# Antibody variants against a *Halapricum desulfuricans* regulator

The target is a putative HTH-domain transcriptional regulator from *Halapricum desulfuricans*.

Target sequence (residues named without a prefix): MAESTVSQRGWELVAEHDGMALVLGAIVELDPAESYTRAELADAAGMSLKDLYLSETITALTDIGLLDRDESDGEVTYAIDDDSPVYERAVGFEQALTE

Starting antibody Fv (heavy chain H: and light chain L:, each numbered sequentially): VH: EVQLVESGGGLVQPGGSLRLSCAASGFYIIHYVLNWVRQAPGKGLEWVGEIKYKPYGYTTHYAESVKGRFTISRDDSKNSLYLQMNSLKTEDTAVYYCARSKVIKKTKRSSNGFMAPWGQGTTVTVSS VL: DIVMTQTPLSLSVTPGQPASISCKSSQSLLDSYGRNLLNWVLQKPGQSPQRLIYEASNRDSGVPDRFSGSGSGTDFTLKISRVEAEDVGVYYCMQYYSLVTFGQGTKLEIK

All structures and outcomes here are computed predictions, plausible but untested by experiment.

## 1. H:K105R and L:Y97R

In CDR-H3, H:K105 hydrogen-bonds to the target backbone at P32 and I80 and forms a salt bridge with D82. H:K105R is paired with L:Y97R, at a CDR-L3 position without steady target contact. All told, the variant is predicted to bind about as well as the start, which remains the parent sequence.

H:R105 reaches both D82 and D83 but gives up the backbone bonds, possibly an even trade. L:R97 gains no lasting contact.

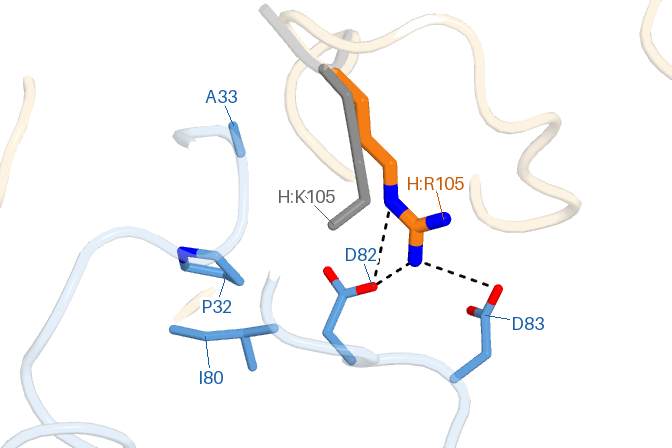
H:K105R, with the old side chain gray, the new one orange, and target residues including P32, I80, D82 and D83 blue. Dashes in these pictures mark polar contacts in a single prediction; a bond that most other predictions lack is treated as absent in the text.

## 2. H:F27L and H:K106T

H:F27 in CDR-H1 grazes E88. H:K106 in CDR-H3 shares a backbone hydrogen bond with A33 and lies against E34, forming a salt bridge. The computed outcome is no real change in binding, so neither replacement is kept.

Leucine still grazes E88, while threonine retains the backbone bond and hydrogen-bonds to E34. That, plus a new bond from H:H31 to the V28 backbone, may offset the missing salt bridge.

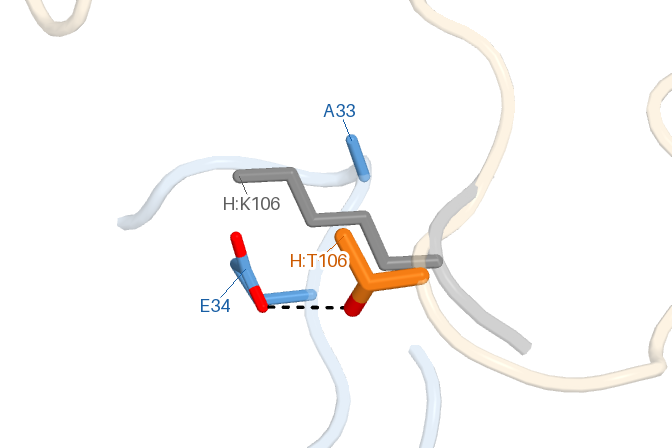
H:K106T beside target residues A33 and E34.

## 3. H:R109A and L:Y33N

H:R109 in CDR-H3 forms a salt bridge with D68, whereas L:Y33 in CDR-L1 has no stable partner on the target. With these replacements, predicted affinity rises, and the variant becomes the parent sequence.

Neither new residue engages the target, and H:K102 loses a hydrogen bond to the D82 backbone. The contacts do not explain the gain.

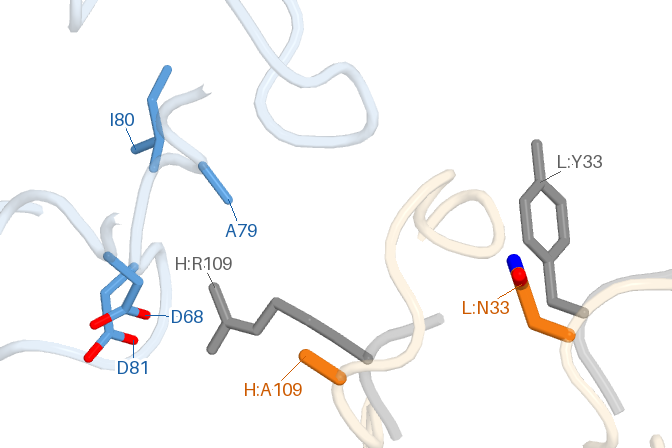
H:R109A and L:Y33N, with target residues D68, A79, I80 and D81.

## 4. H:Y28D and H:K102E

H:Y28 in CDR-H1 rests on a target helix at V91, G92 and Q95. H:K102 in CDR-H3 forms salt bridges with D82 and D83. In short, this pair seems to hurt predicted binding badly, and it is dropped.

The variant cannot be placed reliably on the target. Glutamate probably repels the two aspartates, and a small charged residue is a poor substitute for a ring lying on a helix. Either could be responsible.

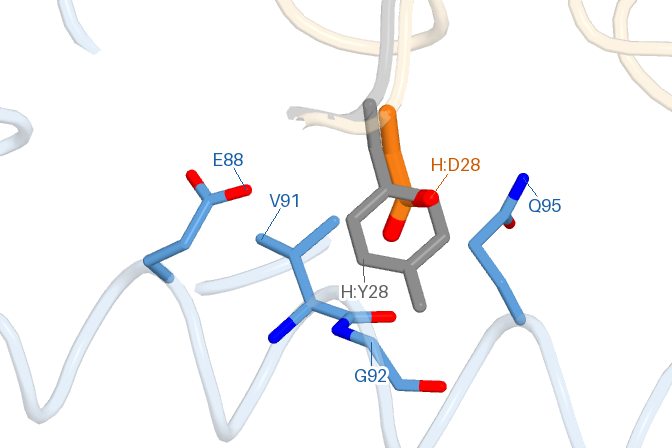
H:Y28D, laid onto the parent's pose, near E88, V91, G92 and Q95.

## 5. H:Y56W and H:N112D

H:Y56 in CDR-H2 packs against D31 and hydrogen-bonds to it, while H:N112 in CDR-H3 only brushes D83. Overall, the variant is expected to bind more weakly, so the parent sequence stands.

Tryptophan keeps a hydrogen bond but loses the packing, and H:D112 has no steady contact. The larger ring may fit poorly, or the added negative charge may be unwelcome near D83.

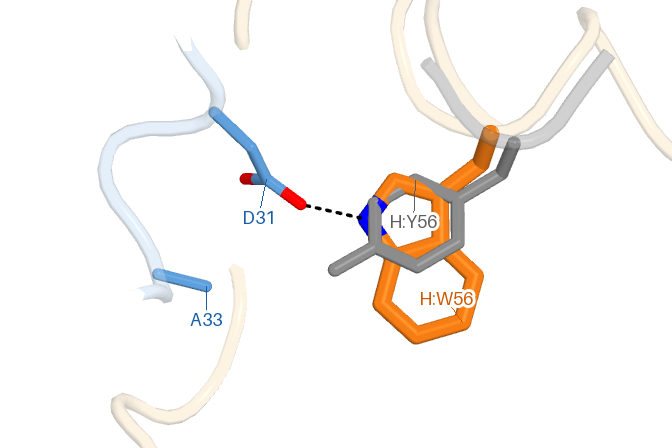
H:Y56W beside target residues D31 and A33.

## 6. H:I30A and H:K105H

H:I30 in CDR-H1 sits against V91 and Q95, and H:K105 holds D82 and the backbone of P32 and I80. The predicted outcome is a large loss of binding, and both replacements are discarded.

Alanine loses touch with the helix, and histidine merely leans on A33. H:K106 also stops packing against E34, though H:T107 gains a hydrogen bond to S35. Shorter and mostly uncharged, histidine probably cannot do lysine's job, but the missing isoleucine may matter too.

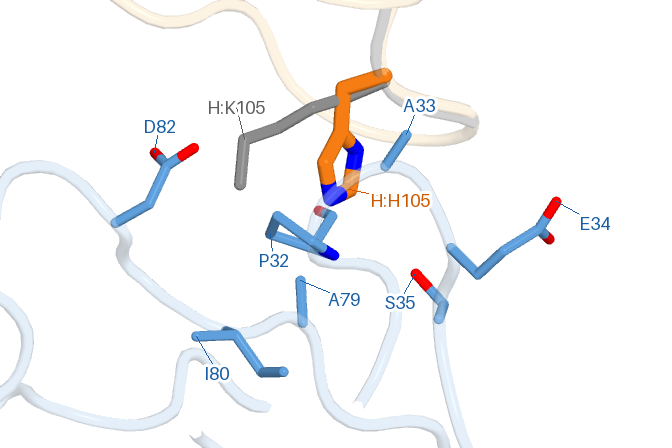
H:K105H among target residues including P32, A33, I80 and D82.

## 7. H:Y28D and H:K105R

Two earlier replacements now meet, changing the tyrosine on the V91 helix and the lysine that links P32, I80 and D82. Modelled affinity falls steeply, leaving the parent sequence in place.

No trustworthy bound structure emerges. Since H:K105R appears tolerated in variant 1, suspicion falls mainly on H:Y28D, although it is not tested alone.

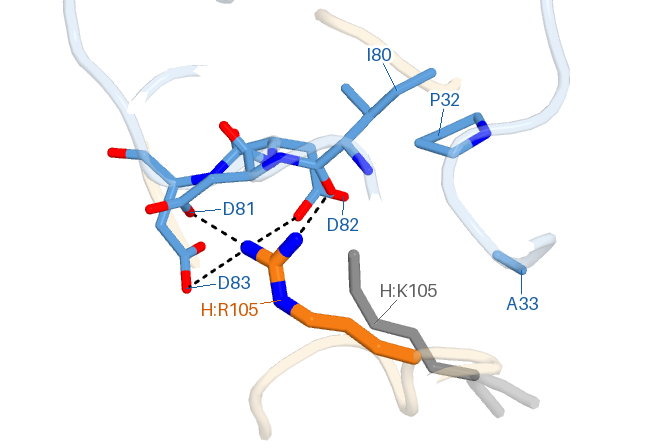
H:K105R with target residues including P32, I80, D82 and D83.

## 8. H:G26S and H:Y56R

H:G26 in CDR-H1 makes no lasting target contact, and H:Y56 engages only D31. At a glance, these replacements help predicted binding, and both enter the parent sequence.

Arginine forms salt bridges with both D31 and E34, while serine stays out of the interface. A long, positive side chain spanning two acids is the likeliest explanation, though an indirect effect of serine remains possible.

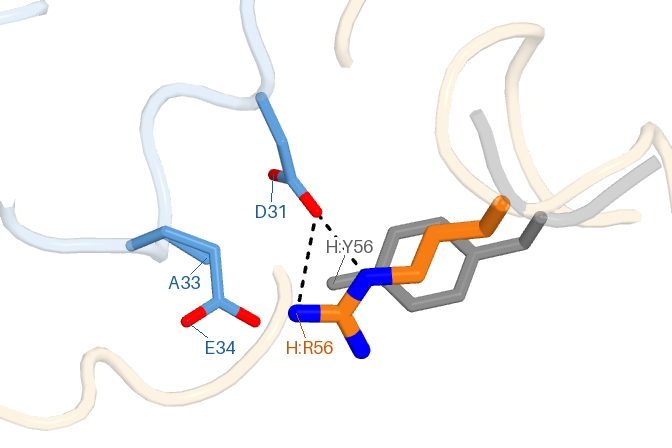
H:Y56R with target residues D31, A33 and E34.

## 9. H:Y53A and H:R56N

Both CDR-H2 residues grip D31: H:Y53 through packing and a hydrogen bond, and H:R56 through a salt bridge, with another to E34. Altogether, the variant is predicted to bind far more weakly and is set aside.

Of those contacts, only a hydrogen bond from asparagine to D31 remains. Elsewhere, H:H31 shifts its packing from P32 to V91, and H:K102 loses its D82 salt bridge. New contacts from H:V103 to P32 and H:D76 to Q95 apparently cannot compensate for a looser hold on the acidic loop.

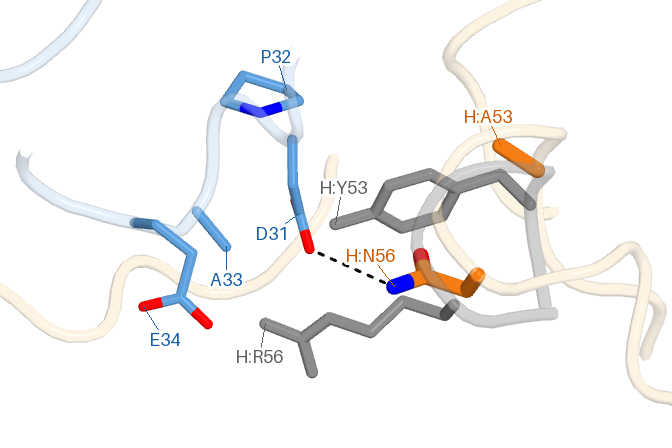
H:R56N and H:Y53A beside target residues D31 through E34.

## 10. H:R56F and H:T107L

H:R56 pairs with D31 and E34, while H:T107 in CDR-H3 skims S35 and A79. The computed result is a severe loss of binding, so the parent sequence is unchanged.

The bound arrangement is too uncertain to read contacts from. Phenylalanine offers the acids neither a charge nor a hydrogen bond donor, a plausible cause, though the bulkier leucine may contribute.

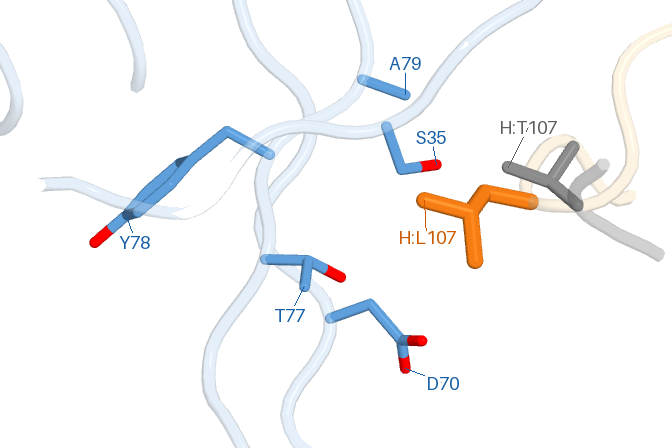
H:T107L with target residues including S35, T77 and A79.

## 11. H:Y28Q and H:R56K

H:Y28 covers V91, G92 and Q95, and H:R56 bridges D31 and E34. With the binder modified at both sites, its expected affinity falls, and the variant is not kept.

Both new residues keep the same partners, and H:H31 adds packing against E29, so the contacts alone do not explain the loss. Glutamine may lack the ring's broad surface, or lysine may span two acids less well than arginine's forked tip.

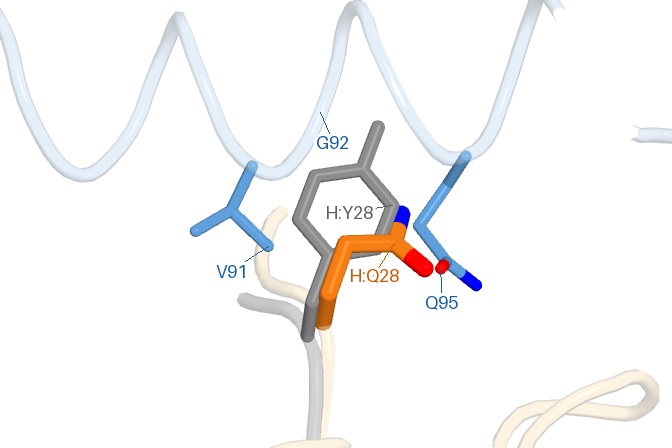
H:Y28Q with target residues V91, G92 and Q95.

## 12. H:Y28D and H:K102H

The tyrosine on the helix again becomes aspartate, while histidine replaces the lysine paired with D82 and D83. In brief, the combination looks very damaging to predicted binding and goes no further.

H:D28 touches only Q95, and histidine packs against both aspartates without salt bridges. H:Y32 gains a hydrogen bond to E88 and H:V103 reaches P32, but the lost helix coverage and charge pairing probably outweigh these.

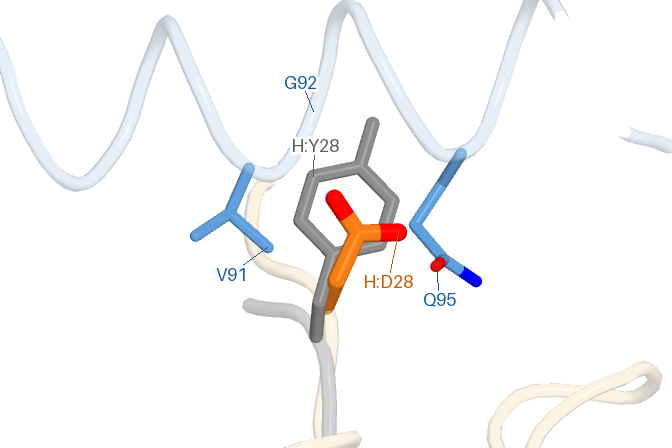
H:Y28D near target residues V91, G92 and Q95.

## 13. H:P55A and H:V103K

H:P55 in CDR-H2 rests against D31, and H:V103 in CDR-H3 against A33. All told, the variant is modelled as binding more weakly, so both original residues stay.

The new side chains touch the same partners, leaving the cause unclear. Proline may help hold its loop in shape, and compact valine may suit the nonpolar A33 better than lysine does.

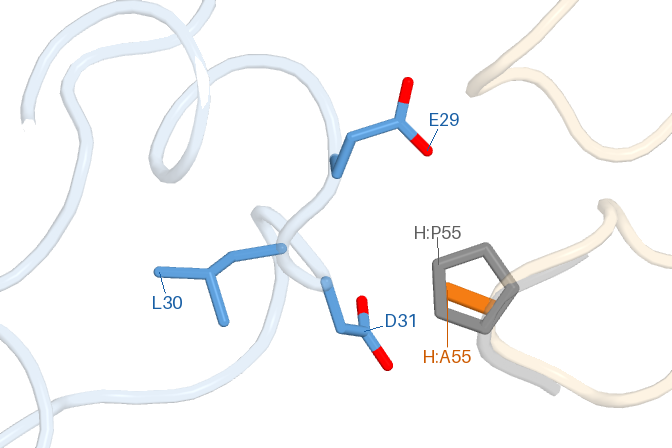
H:P55A beside target residues E29, L30 and D31.

## 14. H:I104P and H:F114Y

Both positions lie in CDR-H3, where H:I104 just brushes A33 and H:F114 has no steady target contact. The predicted outcome is a gain in binding, and this becomes the parent sequence.

The contacts are essentially unchanged and offer no explanation. Proline might stiffen the loop between H:V103 and H:K105 in a useful shape, but its effect cannot be separated from tyrosine's.

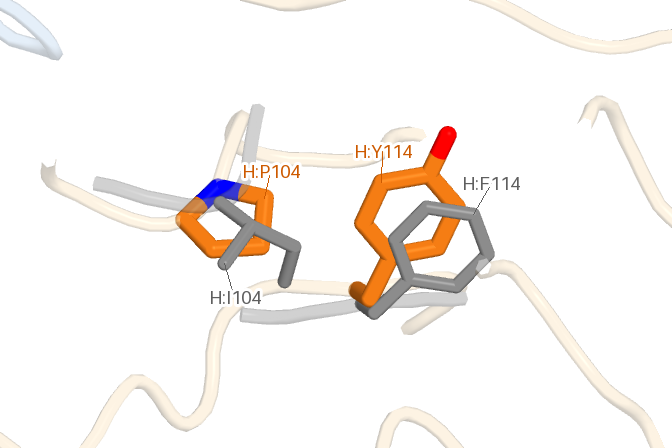
H:I104P and H:F114Y, with no target residue close enough to be drawn.

## 15. H:H31I and H:K106L

H:H31 in CDR-H1 hydrogen-bonds to Y87 and the V28 backbone while packing against E29 and P32. H:K106 holds the A33 backbone and pairs with E34. With both made hydrophobic, computed affinity falls, and the parent sequence is retained.

Isoleucine packs against P32, D82 and Y87 without hydrogen bonds. Leucine keeps the backbone bond and E34 packing but loses the salt bridge. Since variant 2 tolerates losing that bridge, histidine may be the greater loss, although threonine there still hydrogen-bonds to E34.

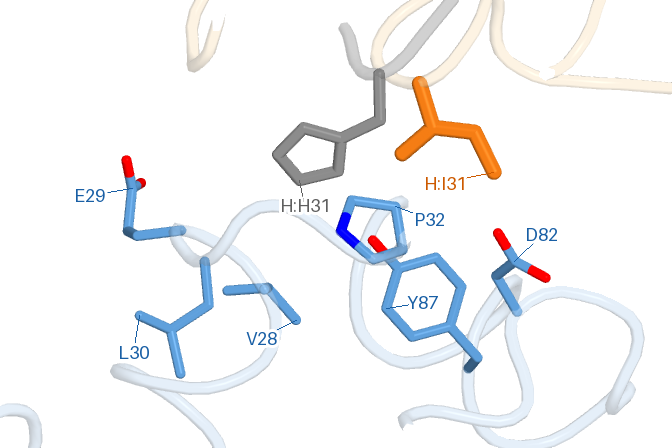
H:H31I among target residues including V28, E29, P32, D82 and Y87.

## What this target wants from a binder

Variant 14 ranks highest, with far better predicted binding than the start. It carries H:G26S, H:Y56R, H:I104P, H:R109A, H:F114Y and L:Y33N.

Final sequence: VH: EVQLVESGGGLVQPGGSLRLSCAASSFYIIHYVLNWVRQAPGKGLEWVGEIKYKPRGYTTHYAESVKGRFTISRDDSKNSLYLQMNSLKTEDTAVYYCARSKVPKKTKASSNGYMAPWGQGTTVTVSS VL: DIVMTQTPLSLSVTPGQPASISCKSSQSLLDSNGRNLLNWVLQKPGQSPQRLIYEASNRDSGVPDRFSGSGSGTDFTLKISRVEAEDVGVYYCMQYYSLVTFGQGTKLEIK

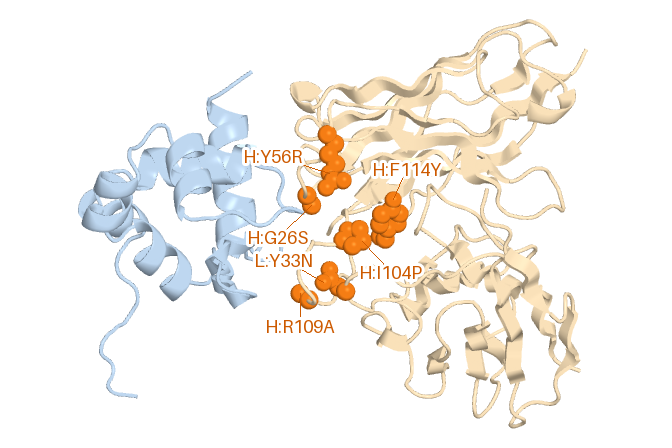
The whole final complex, with the target pale blue, the binder pale orange, and side chains that differ from the start as orange spheres.

The heavy chain carries the interface, and the predictions favor positive side chains facing two acidic target loops. H:R56 and H:K106 serve the D31 and E34 patch, while H:K102 and H:K105 serve D82 and D83. Arginine at H:105 and threonine at H:106 appear tolerated. Not every charge pair is needed, since the best design lacks the one with D68.

Around those charges, the predictions favor tyrosine at H:28 and isoleucine at H:30 against the V91 helix, hydrogen-bonding rings at H:31 and H:53, and compact nonpolar residues at H:55 and H:103. Proline at H:104 with tyrosine at H:114 also fares well.

They argue against aspartate at H:28, removing the positive charges at H:56, H:102 or H:105, and trading polar contacts for purely hydrophobic ones. Because every variant changes two residues, these single-position preferences remain inferences.